# Mutating a nanobody against PqqD

The target is coenzyme PQQ synthesis protein D (PqqD) from Hazenella coriacea: MVFSKKKSKQNIFDMIPVLKSEYILQPLPQAPEKLKILLPRKNWIEKLSIRFLKQPKYRTVHLDSLGSFVLKNCEGRYTVAELGEEIKKNFSGDAEPIFPRLIKFLEIVEANGWIYWIERSE

The starting binder is a nanobody: QVQLQESGGGLVQAGGSLRLSCAASGNLSSIFRVGWYRQAPGKEREFVAAIFINGNTHYADSVKGRFTISRDNAKNTVYLQMNSLKPEDTAVYYCASSLGIYWGQGTQVTVSS

Co-folded model of the target and the binder:
Amino acid sequence: MVFSKKKSKQNIFDMIPVLKSEYILQPLPQAPEKLKILLPRKNWIEKLSIRFLKQPKYRTVHLDSLGSFVLKNCEGRYTVAELGEEIKKNFSGDAEPIFPRLIKFLEIVEANGWIYWIERSE
Amino acid sequence: QVQLQESGGGLVQAGGSLRLSCAASGNLSSIFRVGWYRQAPGKEREFVAAIFINGNTHYADSVKGRFTISRDNAKNTVYLQMNSLKPEDTAVYYCASSLGIYWGQGTQVTVSS
Repeated sequence: MVFSKKKSKQNIFDMIPVLKSEYILQPLPQAPEKLKILLPRKNWIEKLSIRFLKQPKYRTVHLDSLGSFVLKNCEGRYTVAELGEEIKKNFSGDAEPIFPRLIKFLEIVEANGWIYWIERSE
Repeated sequence: QVQLQESGGGLVQAGGSLRLSCAASGNLSSIFRVGWYRQAPGKEREFVAAIFINGNTHYADSVKGRFTISRDNAKNTVYLQMNSLKPEDTAVYYCASSLGIYWGQGTQVTVSS
């Protein structure tokens, strides 16, 4: 995969987080601004569980309001710095400290394989 | 904000082909990603294909080799060419730029055996 780039501490603010295309976000009924993410069962063992154990094709995870906002804006448009500014505009102080929380969240979802990183070409 | 509208659905026999269109109301060339999604009755929405601003494409495993996503910026339209259709492809198809969070009414594709 030539597209993905290993992030570094010094340039993470200029990197762009992107939600992998196979992960699907859906609104939660009754919970405004909260989303769930549908995680496809990818490996052969998980595919067997769908067939033989009648497991759903997707696993679901419910996101809190901040996580929902962050992931819905991981379409490839915003650097981490820009995403932090979008959080500031939309979370009137409730998301402070913005960048430590944002970076921690992005590292967690990266470790779980939900996102990858790109650079802006400039 | 750019709005996207689906069209081109219909009834087709298994093995047949159909091309769906996703027309943008604004400048498609400013949209980083357009994705096609589908939802069959009683099932969860699933990803089908995506095309990125740089032309890169991504496909769900179930449609690789049969479906082709493309973009025509001059016509402000994204296409999904669906070949070798199977009854399992029967669903309402949606295009979206919002990672599939917000979608319109979609276009029905029905593949008869």

The site on the target combines strand residues such as L19, L25 and L35, the helix residues K72 and N73, and loops that include K20 to Y23 and C74 to Y78. Numbering runs sequentially along each chain, with no antibody scheme applied. All structures and binding effects here are computed rather than measured, and could be mistaken.

Each step mutates the current lead, the best design up to that point, and is compared with it.

## Step 1: R33->Y

The binder's R33, in CDR1, hydrogen bonds to the target's S21 and to the backbone of L19. When R33->Y is evaluated for predicted binding, the call is strongly unfavorable.

The variant has no reliable pose, so its contacts cannot be read. A rigid tyrosine probably cannot reproduce the hydrogen bonds of a long, flexible arginine. The starting design remains the current lead.

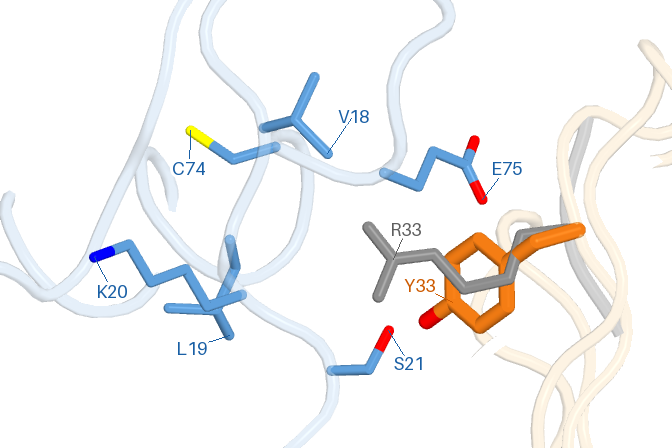
R33->Y on the current lead's pose near target L19 and S21, with the old side chain gray, the new one orange and target residues blue. Throughout, dashed lines are the polar contacts of just the one model drawn; the text follows the consensus of the predictions, so the two can differ.

## Step 2: R33->Y and H58->N

The same tyrosine is now paired with a mutation at the binder's H58, a CDR2 residue that hydrogen bonds to target E22. Following both mutations, predicted binding is sharply reduced.

No dependable pose emerges, and the pair is dropped. R33->Y does comparable damage alone, so this says little about N58.

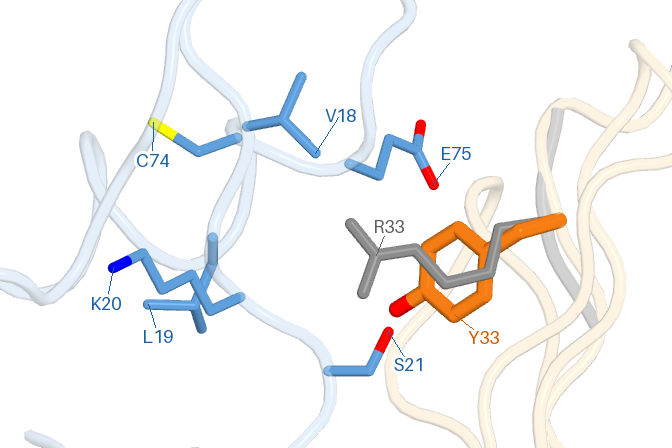
R33->Y on the current lead's pose, near target L19, S21 and E75.

## Step 3: L28->I and R33->Y

The binder's L28, in CDR1, has no lasting contact with the target, while R33 bonds to target L19 and S21. The variant shows much poorer predicted binding.

Its placement is uncertain, and it is discarded. Exchanging leucine for its isomer does not appear to make up for the missing arginine.

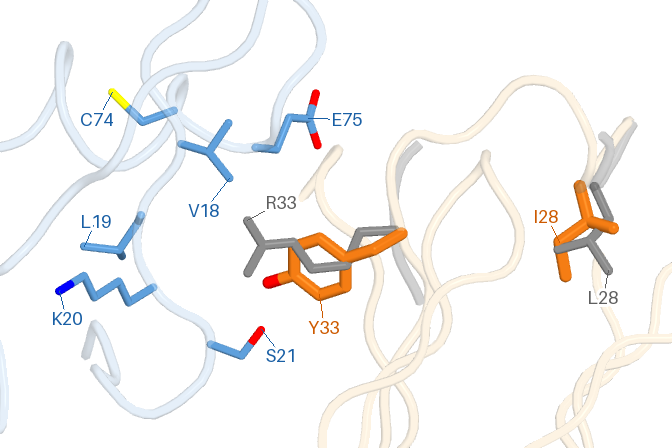
R33->Y and L28->I on the current lead's pose, with target L19, K20 and S21.

## Step 4: N56->W and H58->K

In the binder's CDR2, N56 makes no consistent target contact and H58 bonds to target E22. In the prediction, the change seems to hurt.

Lysine might be expected to suit a glutamate, but no trustworthy pose supports that pairing. Either mutation could be responsible, and neither is kept.

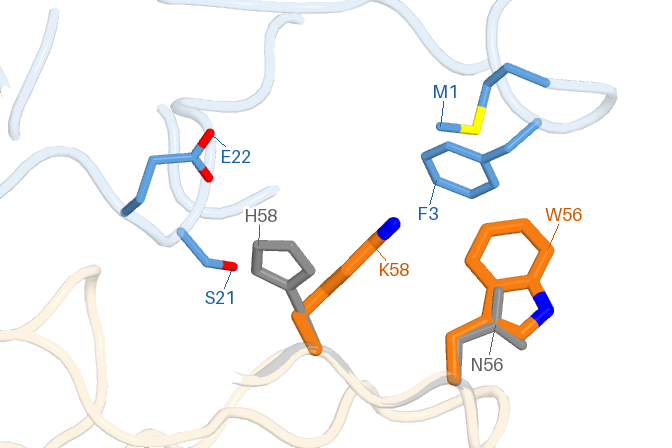
H58->K and N56->W on the current lead's pose, with target F3, S21 and E22.

## Step 5: F32->N

The binder's F32, in CDR1, rests against target E75, G76 and I118. For F32->N, predicted binding is lower.

N32 hydrogen bonds to both the side chain and the backbone of E75, but the ring's packing is gone. New hydrogen bonds replace ones already made with water, so they may be worth less than the lost surface contact. F32 stays.

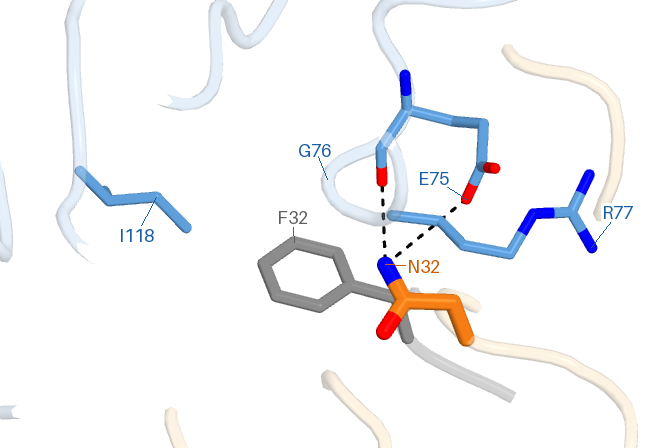
F32->N beside target E75, G76, R77 and I118.

## Step 6: I101->Y

The binder's I101, in CDR3, lies against target L25, P27, L35 and K72, a largely nonpolar patch. On this prediction, I101->Y would make binding much weaker.

The variant cannot be placed with confidence. Tyrosine is probably too bulky, or its tip too polar, for a patch that accommodates isoleucine. I101 is retained.

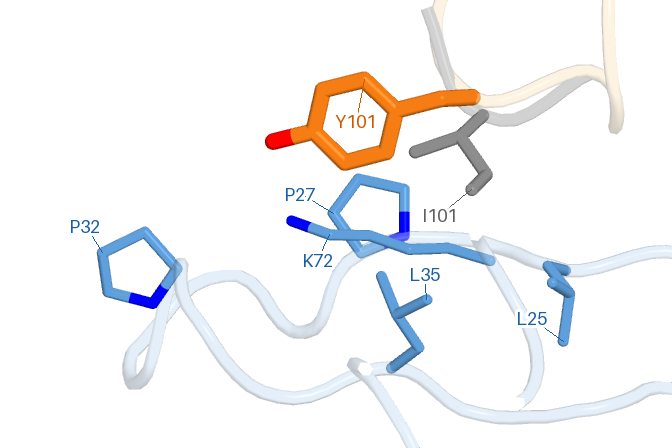
I101->Y among target L25, P27, L35 and K72.

## Step 7: R33->D

Aspartate replaces the binder arginine that bonds to target S21 and the L19 backbone. The predicted effect on binding is judged highly unfavorable.

No clear pose results, and R33 stays. Aspartate is short, cannot donate hydrogen bonds when charged, and would bring a negative charge near target E75, any of which could matter.

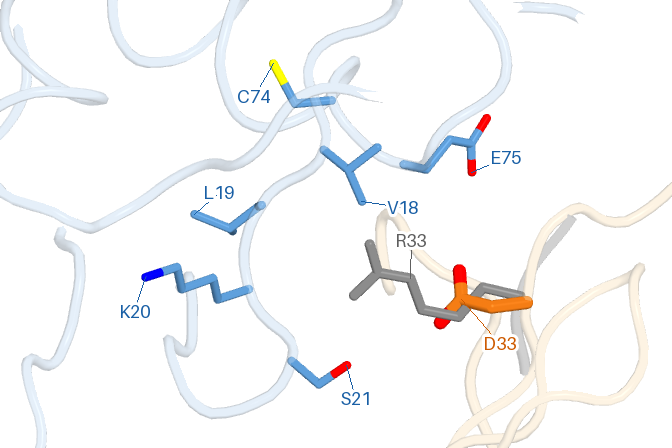
R33->D on the current lead's pose, near target L19, S21 and E75.

## Step 8: N56->A, H58->Y and Y102->F

On the binder, N56 has no stable contact, H58 bonds to target E22, and Y102 in CDR3 grazes target K72. Following these mutations, modelled binding is greatly reduced.

The pose is unreliable, and the set is dropped. Disturbing the bond to E22 is one possible cause, but the three effects cannot be separated.

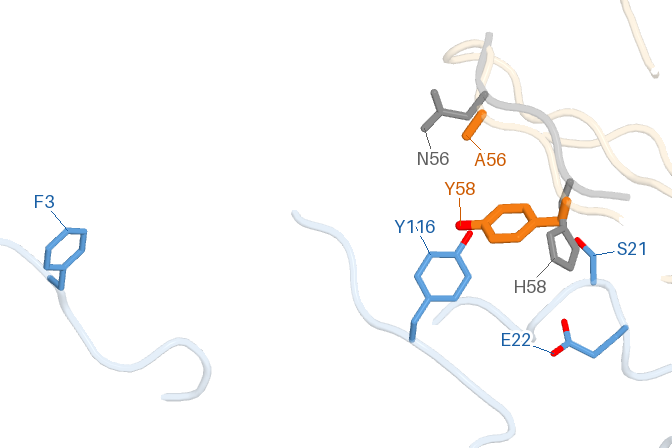
H58->Y and N56->A near target S21, E22 and Y116.

## Step 9: S97->R and G100->M

Both binder residues are in CDR3, where S97 brushes target E75 and G100 brushes target L25. The double variant shows poorer predicted binding.

Arginine near an acid and methionine near a leucine sound reasonable, yet no convincing pose forms. The loop may lack room for them, or may need glycine's flexibility. Both are left behind.

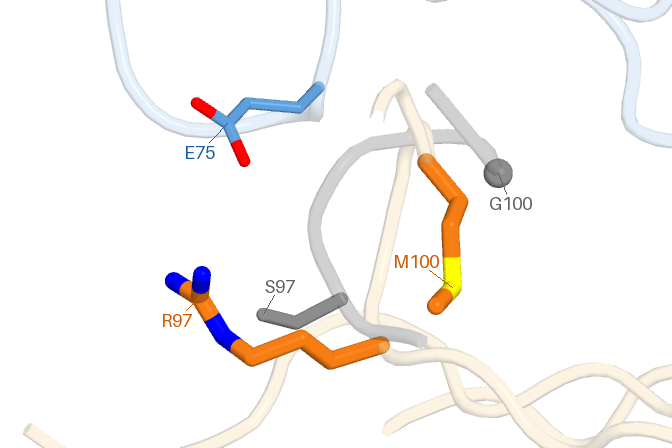
G100->M and S97->R, shown with target E75.

## Step 10: F32->L, R33->P and G100->D

The binder's F32 covers target E75, G76 and I118, R33 bonds to L19 and S21, and G100 just reaches L25. The change seems to hurt predicted binding badly.

With no credible pose, the current lead stands. Proline removes arginine's hydrogen bonds and constrains the backbone, which could be enough, though the other mutations may contribute.

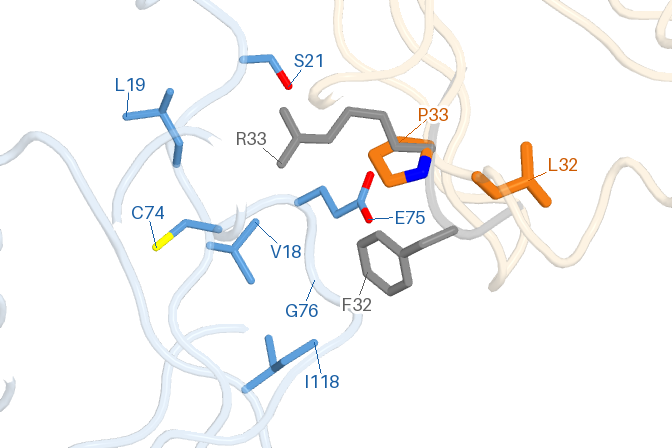
R33->P and F32->L on the current lead's pose, with target L19, S21, E75 and I118.

## Step 11: R33->W and F52->Q

Alongside another replacement of R33, bonded to target L19 and S21, comes one of the binder's F52, a CDR2 residue in slight contact with target S21 and Y116. For this pair, predicted binding is far lower.

The pose is again uncertain, and the pair is discarded. The result fits the other losses of R33, leaving the effect of Q52 unknown.

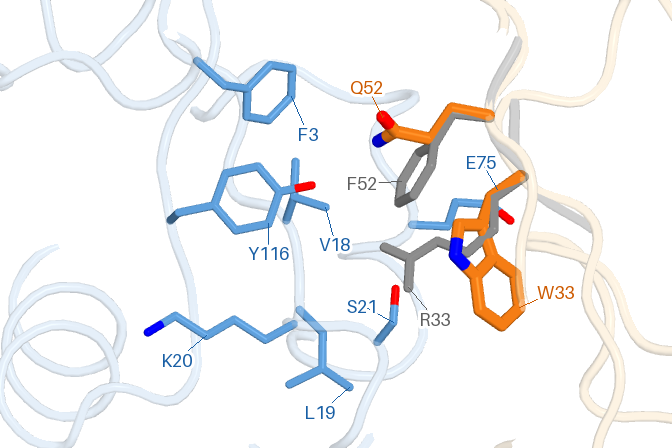
R33->W and F52->Q on the current lead's pose, with target L19, S21 and Y116.

## Step 12: N56->R and L99->H

The binder's N56 has no persistent contact, while L99, in CDR3, packs against target L19, L25, K72 and E75. On this prediction, the two mutations would make binding stronger.

H99 still lies against L19 and L25, adds a hydrogen bond to the L19 backbone, and forms a backbone-to-backbone bond with L25. Other binder residues adjust: R33 trades its earlier bonds for one to the S21 backbone, H58 bonds to S21, and S98 bonds to E75.

Histidine plausibly fits because it can both pack and satisfy a backbone polar group. R56 makes no lasting contact, though without single variants the credit cannot be assigned. This variant becomes the current lead.

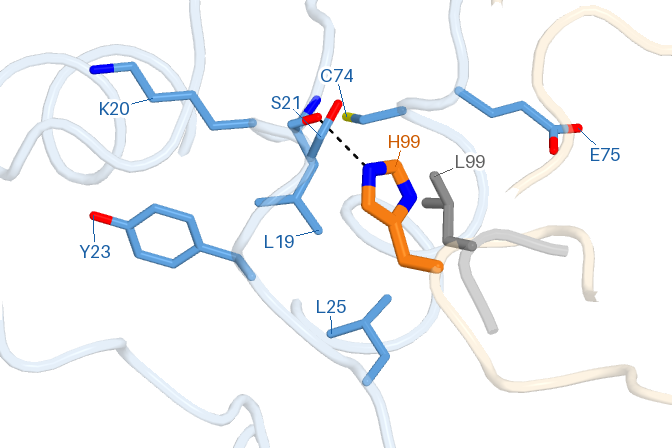
L99->H among target L19, K20, S21, L25 and E75.

## Step 13: R33->Y and H99->Q

The binder's R33 now lies against target S21 and bonds to its backbone, while H99 engages L19 and L25. The call on predicted binding is strongly unfavorable.

No firm pose is found, and neither mutation is kept. Because R33->Y was already damaging in the starting design, this does not show whether glutamine could stand in for histidine.

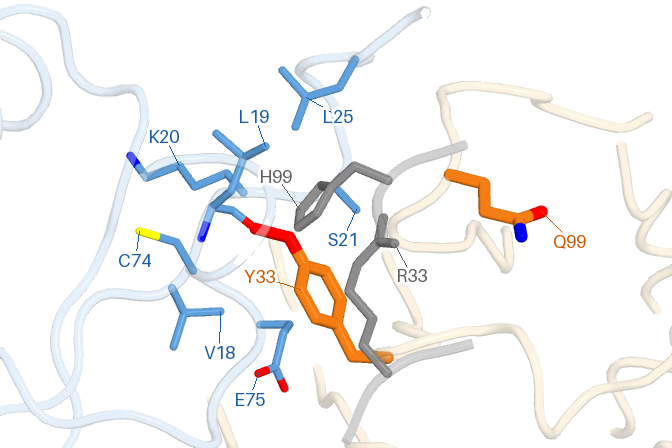
H99->Q and R33->Y near target L19, S21, L25 and E75.

## Step 14: F32->M, F52->N and H99->G

In the current lead, F32 packs against target G76 and R77, F52 against V18, and H99 against L19 and L25, with hydrogen bonds to both. Following the three mutations, expected binding is much reduced.

The variant has no well-defined pose and is dropped. Losing three rings probably strips away too much contact surface, although no single loss can be blamed.

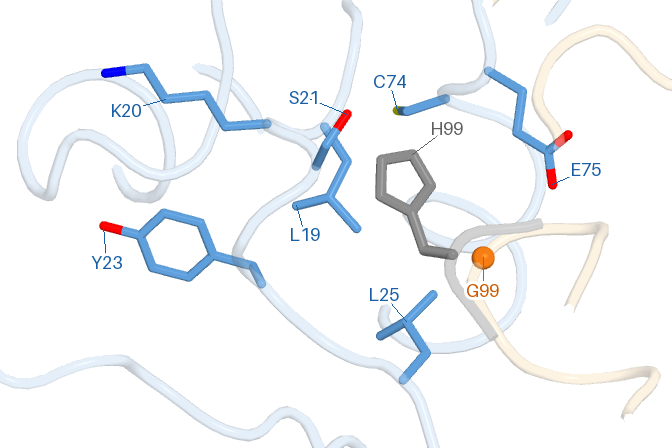
H99->G near target L19, S21 and L25.

## Step 15: S29->D, F32->Y and S98->R

In the binder's CDR1, S29 has no regular contact and F32 lies against target G76 and R77. In CDR3, S98 bonds to target E75. The triple variant shows better predicted binding.

D29 forms a salt bridge with R77, and Y32 keeps a ring against that residue. R98 packs and forms a salt bridge with E75, and hydrogen bonds to N73 and the K72 backbone. Elsewhere, the binder's R33 regains its bond to the S21 side chain, and framework E44 gains contacts with target P56 and the K57 backbone.

Matching both charges of this target loop is a likely reason for the gain, but no mutation is tested alone. All three pass into the current lead.

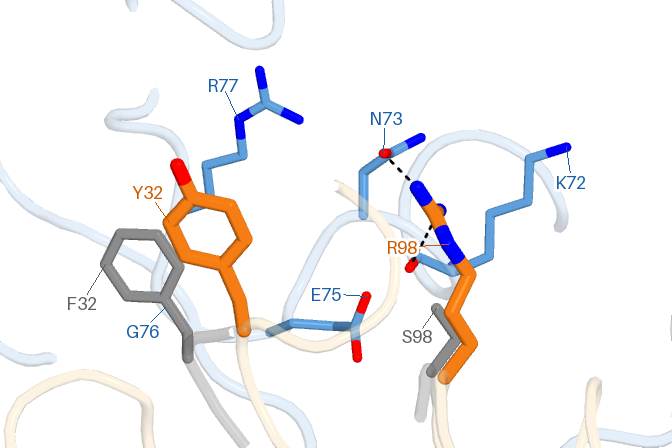
S98->R and F32->Y beside target K72, N73, E75 and R77.

## Step 16: H58->N

The binder's H58 now hydrogen bonds to target S21 and Y116, and also packs against Y116. The H58->N change seems to help predicted binding.

N58 keeps the bond to S21 and gives up Y116, so its own contacts do not explain the gain. The smaller side chain may let the interface settle differently: target E75 now forms its salt bridge with the binder's R33 instead of R98. The same mutation appeared in step 2, where R33->Y could have masked any benefit. N58 joins the current lead.

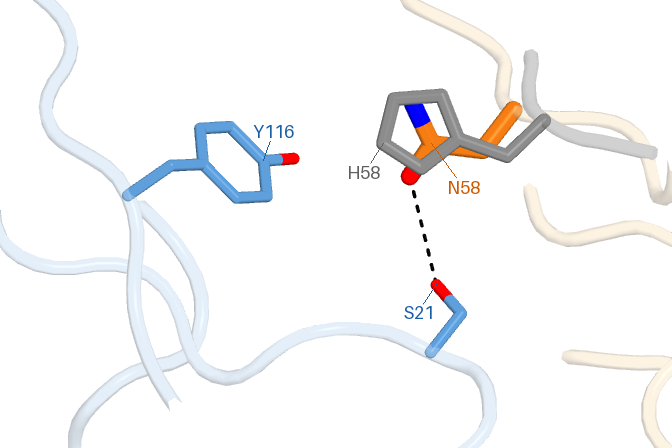
H58->N beside target S21 and Y116.

## Step 17: R33->N, R98->A and G100->Q

The binder's R33 bonds to target S21 and pairs with E75. R98 bonds to N73 while sitting close to the like-charged K72, and G100 skims L25. For this variant, computed binding is far lower.

No reliable pose remains, and the set is rejected. Any relief of repulsion from K72 is presumably outweighed by the lost arginine contacts or by the change at glycine.

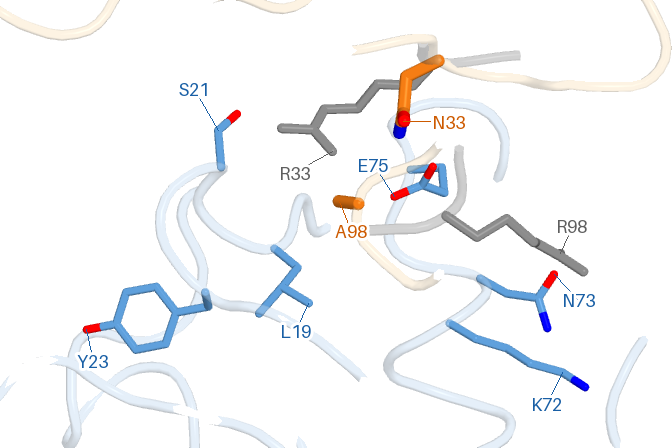
R33->N and R98->A on the current lead's pose, with target S21, K72, N73 and E75.

## Step 18: I101->R

The binder's I101 packs against target L25, L35 and K72. On this prediction, I101->R would make binding far weaker.

The pose becomes uncertain, and I101 stays. Arginine would put a charge among leucines and beside a lysine. Together with the tyrosine result, this suggests a patch that prefers a compact nonpolar side chain.

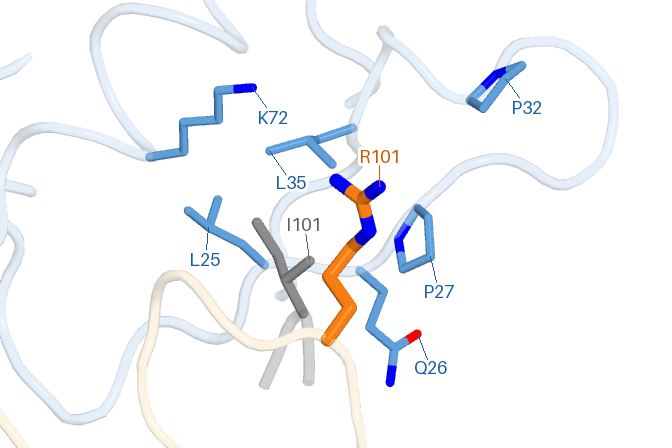
I101->R among target L25, P27, L35 and K72.

## The final design

The best design overall comes from step 16 and carries S29->D, F32->Y, N56->R, H58->N, S98->R and L99->H. It is predicted to bind far better than the start, with moderate confidence in the modelled interface.

Its sequence is: QVQLQESGGGLVQAGGSLRLSCAASGNLDSIYRVGWYRQAPGKEREFVAAIFINGRTNYADSVKGRFTISRDNAKNTVYLQMNSLKPEDTAVYYCASRHGIYWGQGTQVTVSS

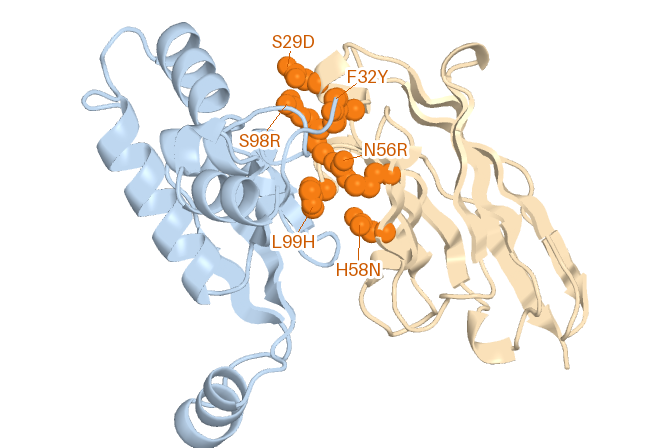
The final complex, with the target pale blue, the binder pale orange and the side chains that differ from the start as orange spheres.

## What this target wants from a binder

The predictions favor arginine at binder position 33, reaching target S21 and E75, and compact, nonpolar isoleucine at 101, against L25 and L35. These have the clearest support, since single replacements at either position sharply lower predicted binding. At 58 they favor asparagine over histidine, at least in the later design, where it bonds to S21.

They also favor a ring at binder position 32 over the target's E75 to R77 loop, an acid at 29 facing R77 and Y78, arginine at 98 reaching N73, and histidine at 99 to combine packing with backbone hydrogen bonds at L19 and L25. The choices at 29, 98 and 99 are less certain, having arrived with other mutations. The binder's Y37, F47 and F52 add packing around target V18 to I24.

The predictions argue against removing R33, placing a large polar or charged residue at 101, and trading the ring at 32 for a small polar group. Every variant that replaces G100 also fares worse, though always with other mutations present, so keeping that glycine is the cautious choice.